# Fitting a helical minibinder to a Haloferax metal-binding protein

Small alanines, larger hydrophobic side chains and charged groups lie close together on the helical face of this metal-binding protein from Haloferax. A binder has to cover the greasy patches without stranding their polar neighbours, which need either water or a hydrogen-bonding partner.

The target sequence: MKKNELIHLHTLLVEIGGEYLEAGVASRDDLQPYYQLDIGPVALRCSRDDHEYAVRTLMTALAVCAAHDLGRDPTEVPGQHLLRDDATTRSTDQRVTSH

The starting design, a helical minibinder of 76 residues: NNFLTRNEYIIEILEIVDDVLSSGLSAKEQIRLMKSRIISLENGTKESSPLAKRLFRMFMRFFAIYEAEIAAEENN

Predicted complex (target, then binder):
Amino acid sequence: MKKNELIHLHTLLVEIGGEYLEAGVASRDDLQPYYQLDIGPVALRCSRDDHEYAVRTLMTALAVCAAHDLGRDPTEVPGQHLLRDDATTRSTDQRVTSH
Amino acid sequence: NNFLTRNEYIIEILEIVDDVLSSGLSAKEQIRLMKSRIISLENGTKESSPLAKRLFRMFMRFFAIYEAEIAAEENN
Repeated sequence: MKKNELIHLHTLLVEIGGEYLEAGVASRDDLQPYYQLDIGPVALRCSRDDHEYAVRTLMTALAVCAAHDLGRDPTEVPGQHLLRDDATTRSTDQRVTSH
Repeated sequence: NNFLTRNEYIIEILEIVDDVLSSGLSAKEQIRLMKSRIISLENGTKESSPLAKRLFRMFMRFFAIYEAEIAAEENN
């Protein structure tokens, strides 16, 4: 996807995240891996790849919240390596499935 | 493929988005494929919650914008 398309998708996911926060499905702490990136949807200074990384991180965080709300094992959600602070192996250089 | 709650719908959407973004396809093919996969998910669902239907409509509006841009480029 082009950068402008990813920025728009990013904005859409933030709206969904807001709904999850209002409903109590997600907490601020659940979305902390996304907030720590400091890549907001209007961060025009960030690259296309930065916005893709933010989209994947936010989407994964929301899916983990969704799994927990359903009473399912959250480890079944793909992409959870994006939520870990200790993923220091330059995961952007590796294939995104490093865990 | 019977019922999807909003939360199940989000998990399925994540899998689609991850697959498409990792596919190596062109930007326009990624838009088309992602839309096609999400429509197939919705068509495979007999009943979905009002929240899942709202999420589907949000994604369809997103795709409509960028498909119109693709069509305009192809006409030039």

None of these binders was made or assayed, so every structure and every effect on binding is a prediction. Each design was built on the current lead and compared with it, and its substitutions were kept only if it ranked better.

## The target's N-terminus and first helix

Changing Q to W at position 30, in binder helix 2, was predicted to impair binding. The glutamine had hydrogen-bonded to the backbone of target M1, whereas tryptophan lay against target M1 and E5. The binder also shifted, making some new contacts but losing the distant hydrogen bond from its N7 to target Y20. Accommodating the large ring may have disturbed the fit along the interface.

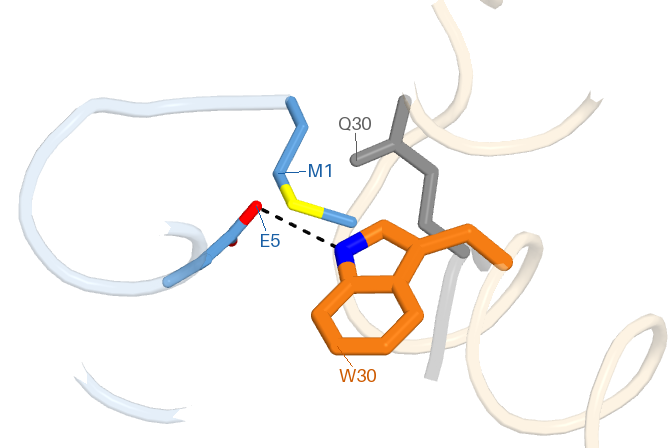
Q to W at position 30 beside target M1 and E5, with the old binder laid onto the new pose, the old side chain gray, the new one orange and target residues blue. Throughout, dashed lines are the polar contacts of just the one model drawn; only those that persist from model to model count as bonds in the text.

The design with M to L at position 58, in helix 3, ranked worse. Both side chains touched target L12, but binder I13 lost its contact with target M59. Branched leucine may have fitted less comfortably than flexible methionine.

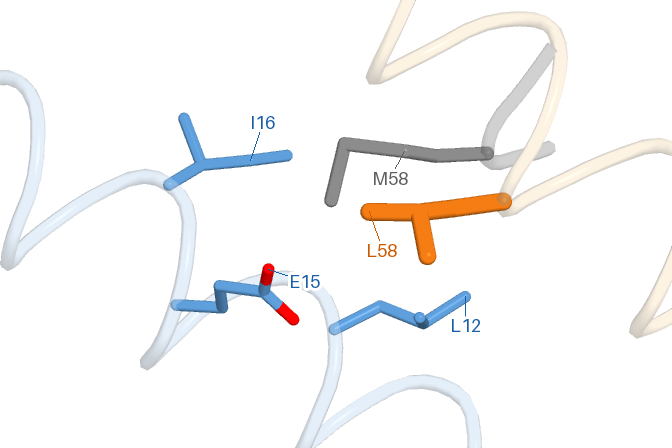
M to L at position 58, with target L12, E15 and I16.

With M to K at position 58, the ranking hardly moved. Lysine still reached target L12 and added a salt bridge to target E15. Binder I13 again lost target M59, so the new charge pair may have offset a packing cost. Methionine stayed.

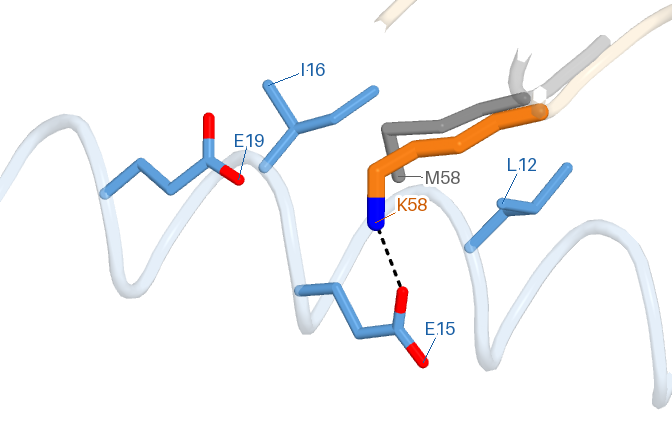
M to K at position 58, near target L12, E15, I16 and E19.

Combining I to L at position 13, in helix 1, with A to F at position 27, in helix 2, made predicted affinity much lower. Leucine did not maintain isoleucine's contact with target M59. Phenylalanine reached target E5 as well as M1, but binder I11, L14 and L21 lost target A63, T60 and E52, respectively. This design alone could not apportion the blame.

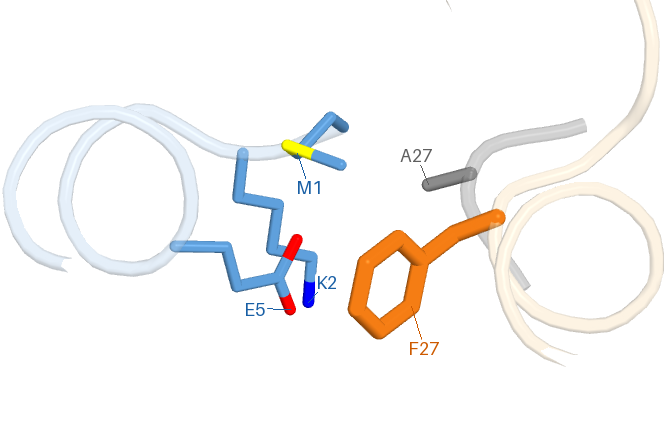
A to F at position 27, with target M1, K2 and E5.

## The alanine patch and the opposite end of the site

The modelled interface deteriorated with E to L at position 8 and I to V at position 11, both in helix 1. The glutamate had rested against target L70, which leucine only grazed. The isoleucine had spanned target A63, A66 and A67, while valine reached only A63. Alanines project very little, so covering them probably takes a longer side chain, though the two substitutions were not separated.

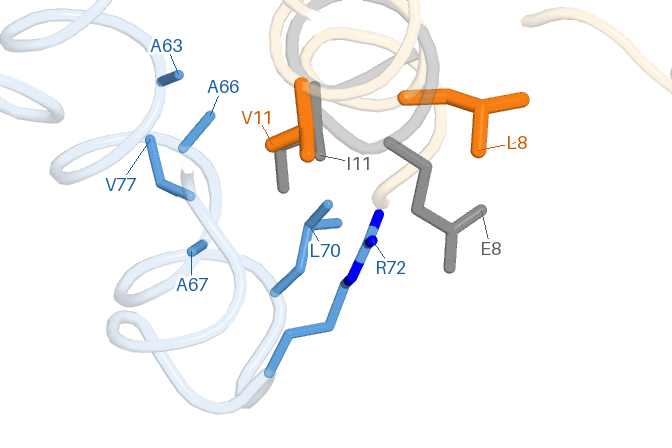
I to V at position 11 and E to L at position 8, with target A63, A66, A67 and L70.

On its own, A to M at position 27 ranked far worse. The alanine had sat against target M1, but the new design could not be placed reliably, leaving no contacts to interpret. Together with the phenylalanine design, it suggested that this position had little room for bulk.

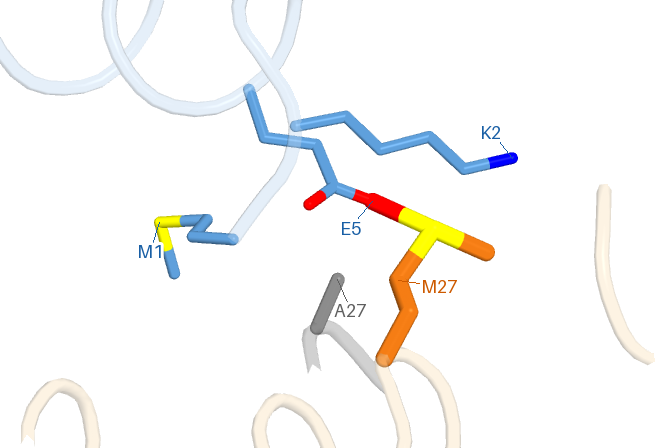
A to M at position 27, near target M1, K2 and E5.

## Around target H8 and P78

Pairing E to H at position 15, in helix 1, with Y to V at position 66, in helix 3, was predicted to improve binding greatly. Histidine lay against target P78, as glutamate had. Valine kept tyrosine's packing with target E5 and H8 but gave up its hydrogen bond to H8. That target histidine now touched binder I65 and hydrogen-bonded to binder E69.

The smaller valine may have let its neighbours approach, and removing a glutamate may have eased repulsion from an acidic target. Neither substitution could be credited alone, and both passed into the current lead.

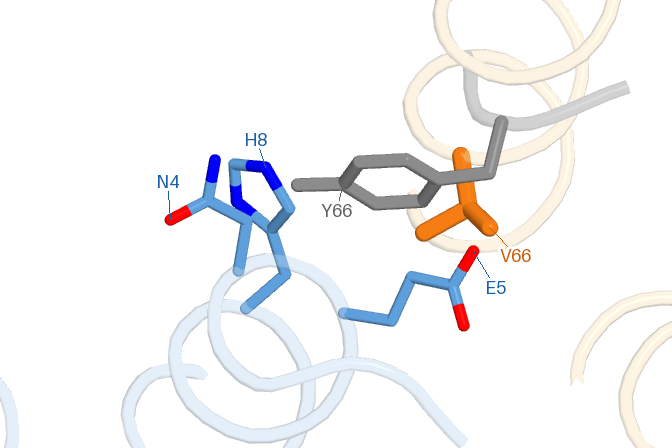
Y to V at position 66, with target N4, E5 and H8.

Substituting E to N at position 69, in helix 3, left predicted affinity about the same and was not kept. The shorter asparagine only brushed target N4 and H8, losing glutamate's hydrogen bond to H8. That bond apparently added little, as often happens where water can compete.

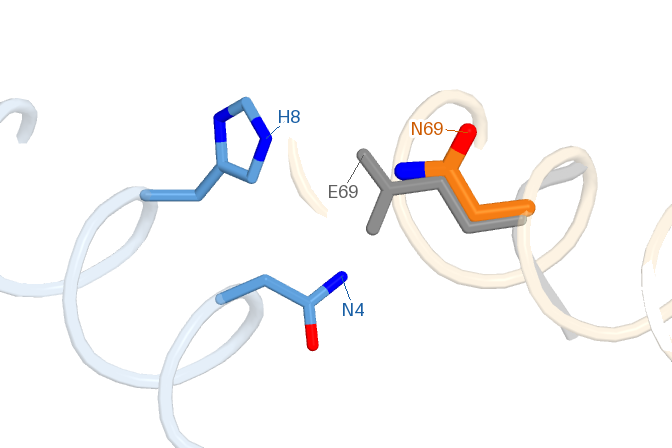
E to N at position 69, beside target N4 and H8.

## Along binder helix 1

Made alone, I to L at position 13 was predicted to destabilize the complex. Leucine scarcely reached target M59, and binder I10 lost target L62 and A63, although binder E69 gained a hydrogen bond to target N4. Leucine and isoleucine are isomers that branch at different carbons, so shape was the likely cause.

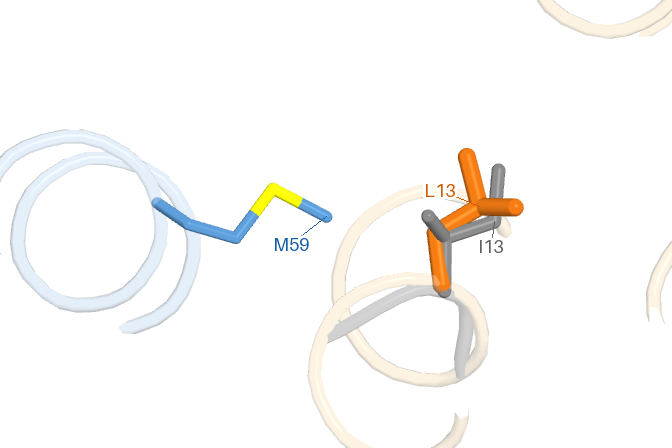
I to L at position 13, with target M59.

The modelled interface improved with Y to A at position 9, and this design became the current lead. Neither residue made a lasting contact with the target. Nearby, binder R6 gained a salt bridge to target E19, while binder I10 lost target L62. The benefit was presumably indirect, perhaps a small adjustment of the helix once the ring was gone.

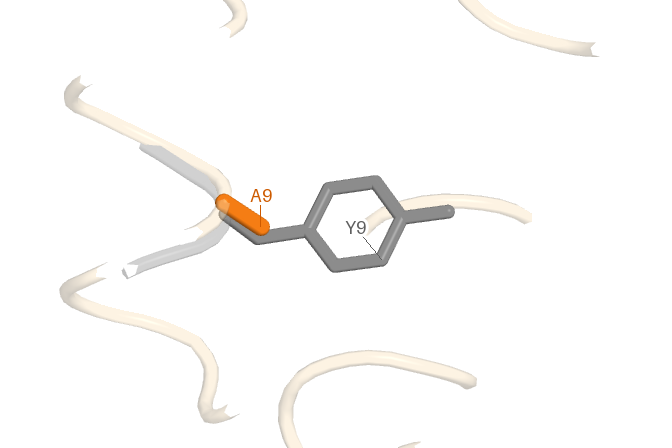
Y to A at position 9, with no target residue close enough to be drawn.

A design carrying I to L at position 11 and F to L at position 59, in helix 3, ranked level with the current lead and was set aside. Binder L11 covered the same target alanines as isoleucine and also reached target R72. Binder L59 kept target L12 but lost the ring's contact with target L9. Both changes may have been harmless, or a gain may have cancelled a loss.

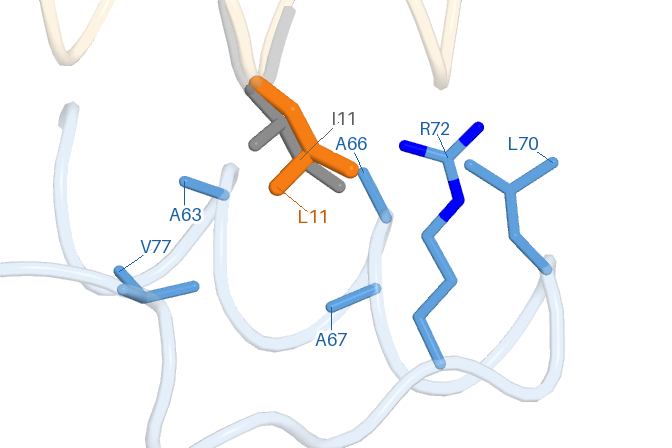
I to L at position 11, with target A63, A66, A67 and R72.

Predicted affinity was lower after T to S at position 5, in the loop before helix 1, and N to M at position 7. Position 5 only skimmed target L70 either way. Methionine kept asparagine's contacts with target A66 and L70 and added V25, but replaced its hydrogen bonds to target Y20 and D69 with simple packing. The salt bridge from binder R6 also disappeared. Lost polar pairing was a plausible cause, though the methionine was not examined alone.

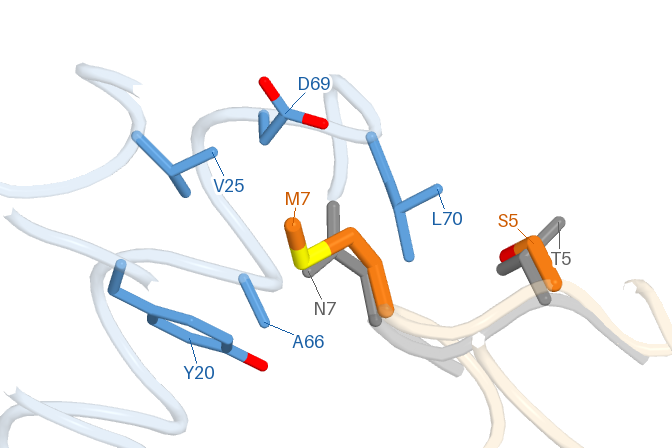
N to M at position 7 and T to S at position 5, with target Y20, V25, D69 and L70.

Changing L to S at position 14 was predicted to stabilize the complex, and the serine was carried forward. Leucine had touched target M59, T60, A63, V77 and P78, of which serine kept only M59 and P78. However, binder I10 gained target L62 and A66, and binder I11 traded target A63 for R72. A smaller residue may have let this part of the helix settle more favorably, even as binder L21 lost target E52.

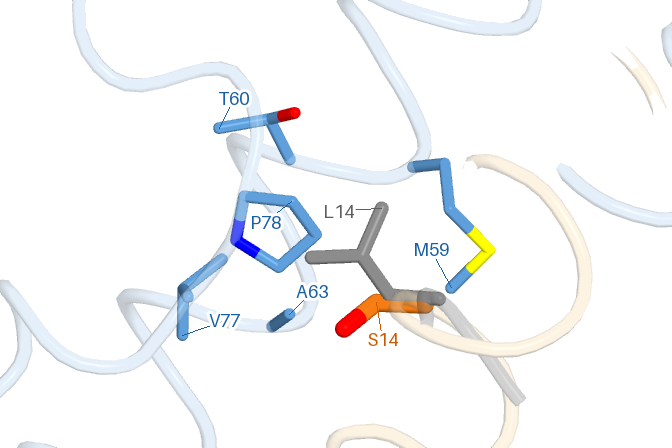
L to S at position 14, among target M59, T60, A63, V77 and P78.

## The polar borders of the interface

Together, N to M at position 7 and I to W at position 31, in helix 2, were predicted to impair binding severely. Methionine again gave up the hydrogen bonds to target Y20 and D69, while the bulkier tryptophan reached only isoleucine's partners, target M1 and E5. The salt bridge from binder E73 to target K2 vanished, as did the backbone hydrogen bond from binder L21 to target R56. Disruption at both ends of the site may explain the size of the drop.

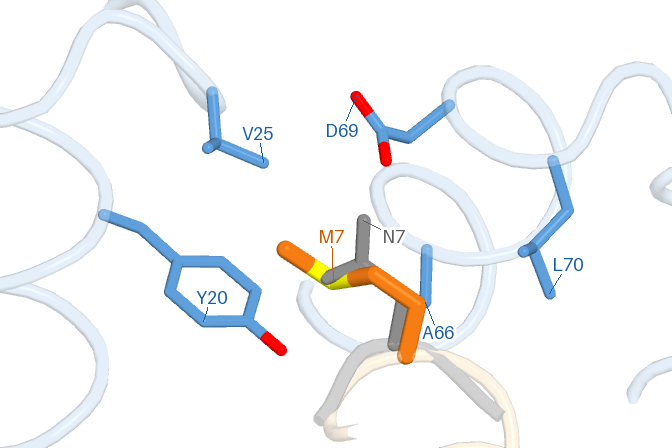
N to M at position 7, with target Y20, V25, A66, D69 and L70.

The substitution V to H at position 66 made no clear difference to predicted binding, so valine remained. Histidine kept the contacts with target E5 and H8 and added a hydrogen bond to H8, while binder I65 lost touch with that residue. A polar bond here seemed to offer no net advantage.

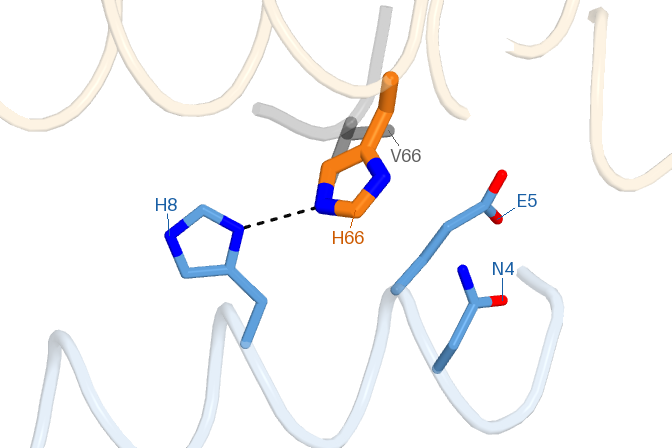
V to H at position 66, beside target N4, E5 and H8.

With M to F at position 58, the design ranked about the same and was not adopted. In the current lead, methionine touched target L12, E15 and I16. The ring kept L12 and exchanged the others for target E19, apparently an even trade.

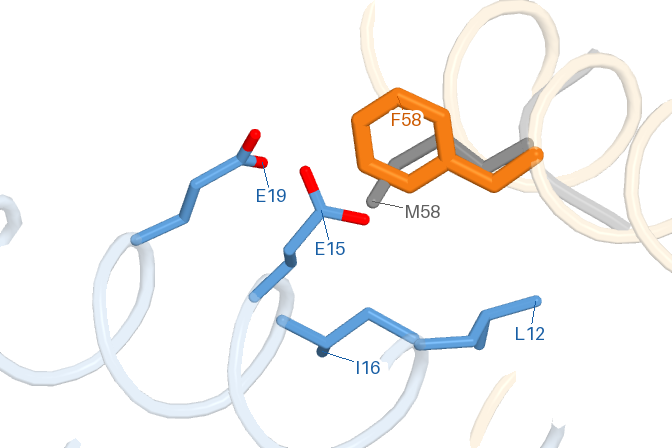
M to F at position 58, with target L12, E15, I16 and E19.

Predicted affinity held steady with D to H at position 18, in helix 1. Aspartate had formed a salt bridge with target R56. Histidine instead hydrogen-bonded to target R56 and T60 while staying against P78, which may have compensated for the missing charge pair. The aspartate was retained.

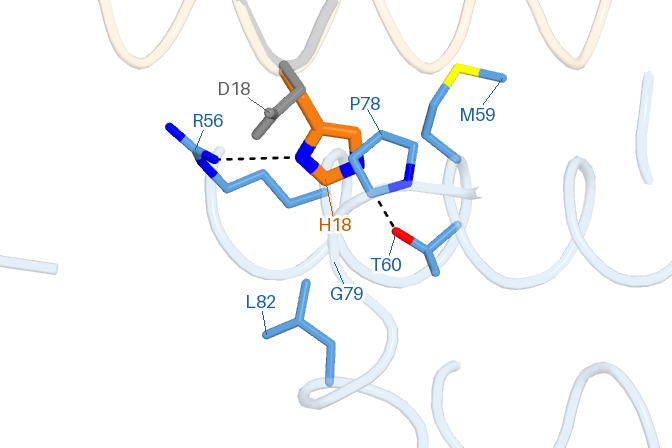
D to H at position 18, near target R56, T60 and P78.

Repeated on the current lead, E to N at position 69 again left the ranking essentially unchanged. The hydrogen bond to target H8 gave way to glancing contacts with target N4 and H8, supporting the view that it was dispensable. Glutamate stayed in place.

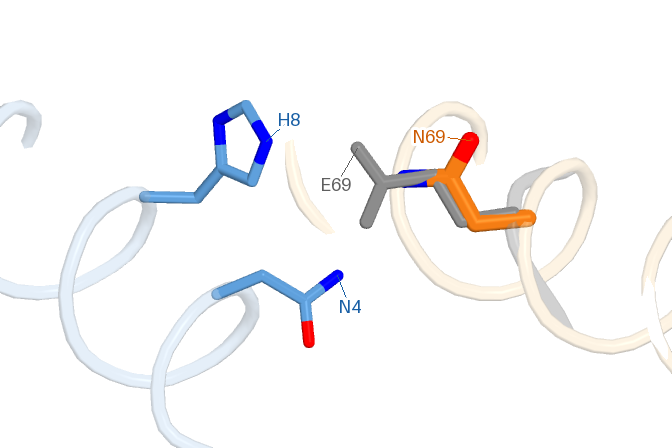
E to N at position 69, with target N4 and H8.

The modelled interface was neither better nor worse for M to Q at position 58, and the substitution was dropped. Glutamine stayed against target L12, lost E15 and I16, and hydrogen-bonded to target E19. Like lysine, it offered a carbon stem and a polar tip, which may suit this boundary between greasy and acidic residues.

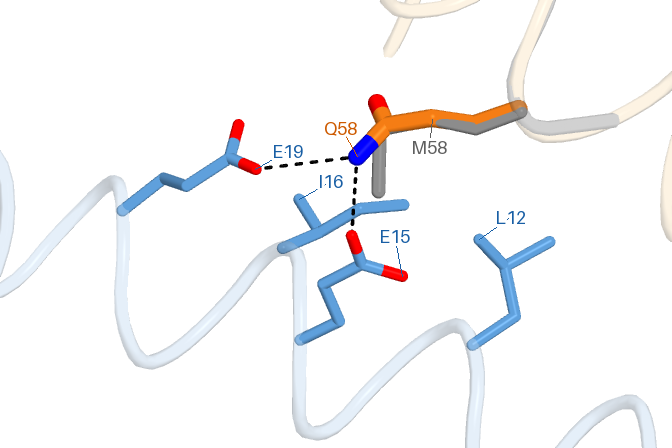
M to Q at position 58, beside target L12, E15, I16 and E19.

## The interface as a whole

The best design of the series carried Y to A at position 9, L to S at position 14, E to H at position 15 and Y to V at position 66. It ranked far better than the start, and its interface was predicted with confidence.

Its sequence: NNFLTRNEAIIEISHIVDDVLSSGLSAKEQIRLMKSRIISLENGTKESSPLAKRLFRMFMRFFAIVEAEIAAEENN

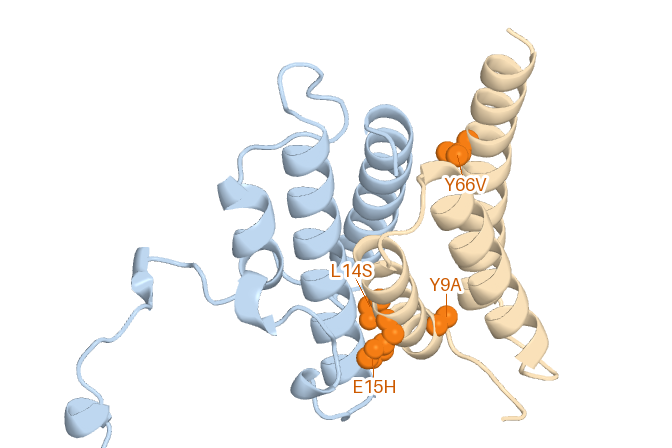
The whole final complex, with the target pale blue, the binder pale orange and the side chains that differ from the start as orange spheres.

The predictions favored a hydrophobic middle with well-matched shapes. On helix 1, binder I10, I11, I13 and V17 covered target M59, L62 and the alanine patch, with isoleucine preferred to leucine at position 13. On helix 3, binder L55, M58, F59 and F62 covered target L9, L12 and I16. Polar partners surrounded this core: binder N7 with target Y20 and D69, binder R6 and R54 with target E19, binder D18 and S22 with target R56, binder Q30 with the backbone of target M1, and binder E73 with target K2.

Small residues were favored at binder positions 9, 14 and 27. Valine at 66 was favored in combination with histidine at 15, which in the final model hydrogen-bonded to the backbone of target E76. There was latitude at the borders, where position 58 accepted K, F or Q (though not L), positions 18 and 66 accepted H, and position 69 accepted N.

The predictions argued against adding bulk where helix 2 met the target's N-terminus. Less certainly, since these changes came only in pairs, they also argued against shortening binder I11 or trading the hydrogen bonds of binder N7 for hydrophobic contact.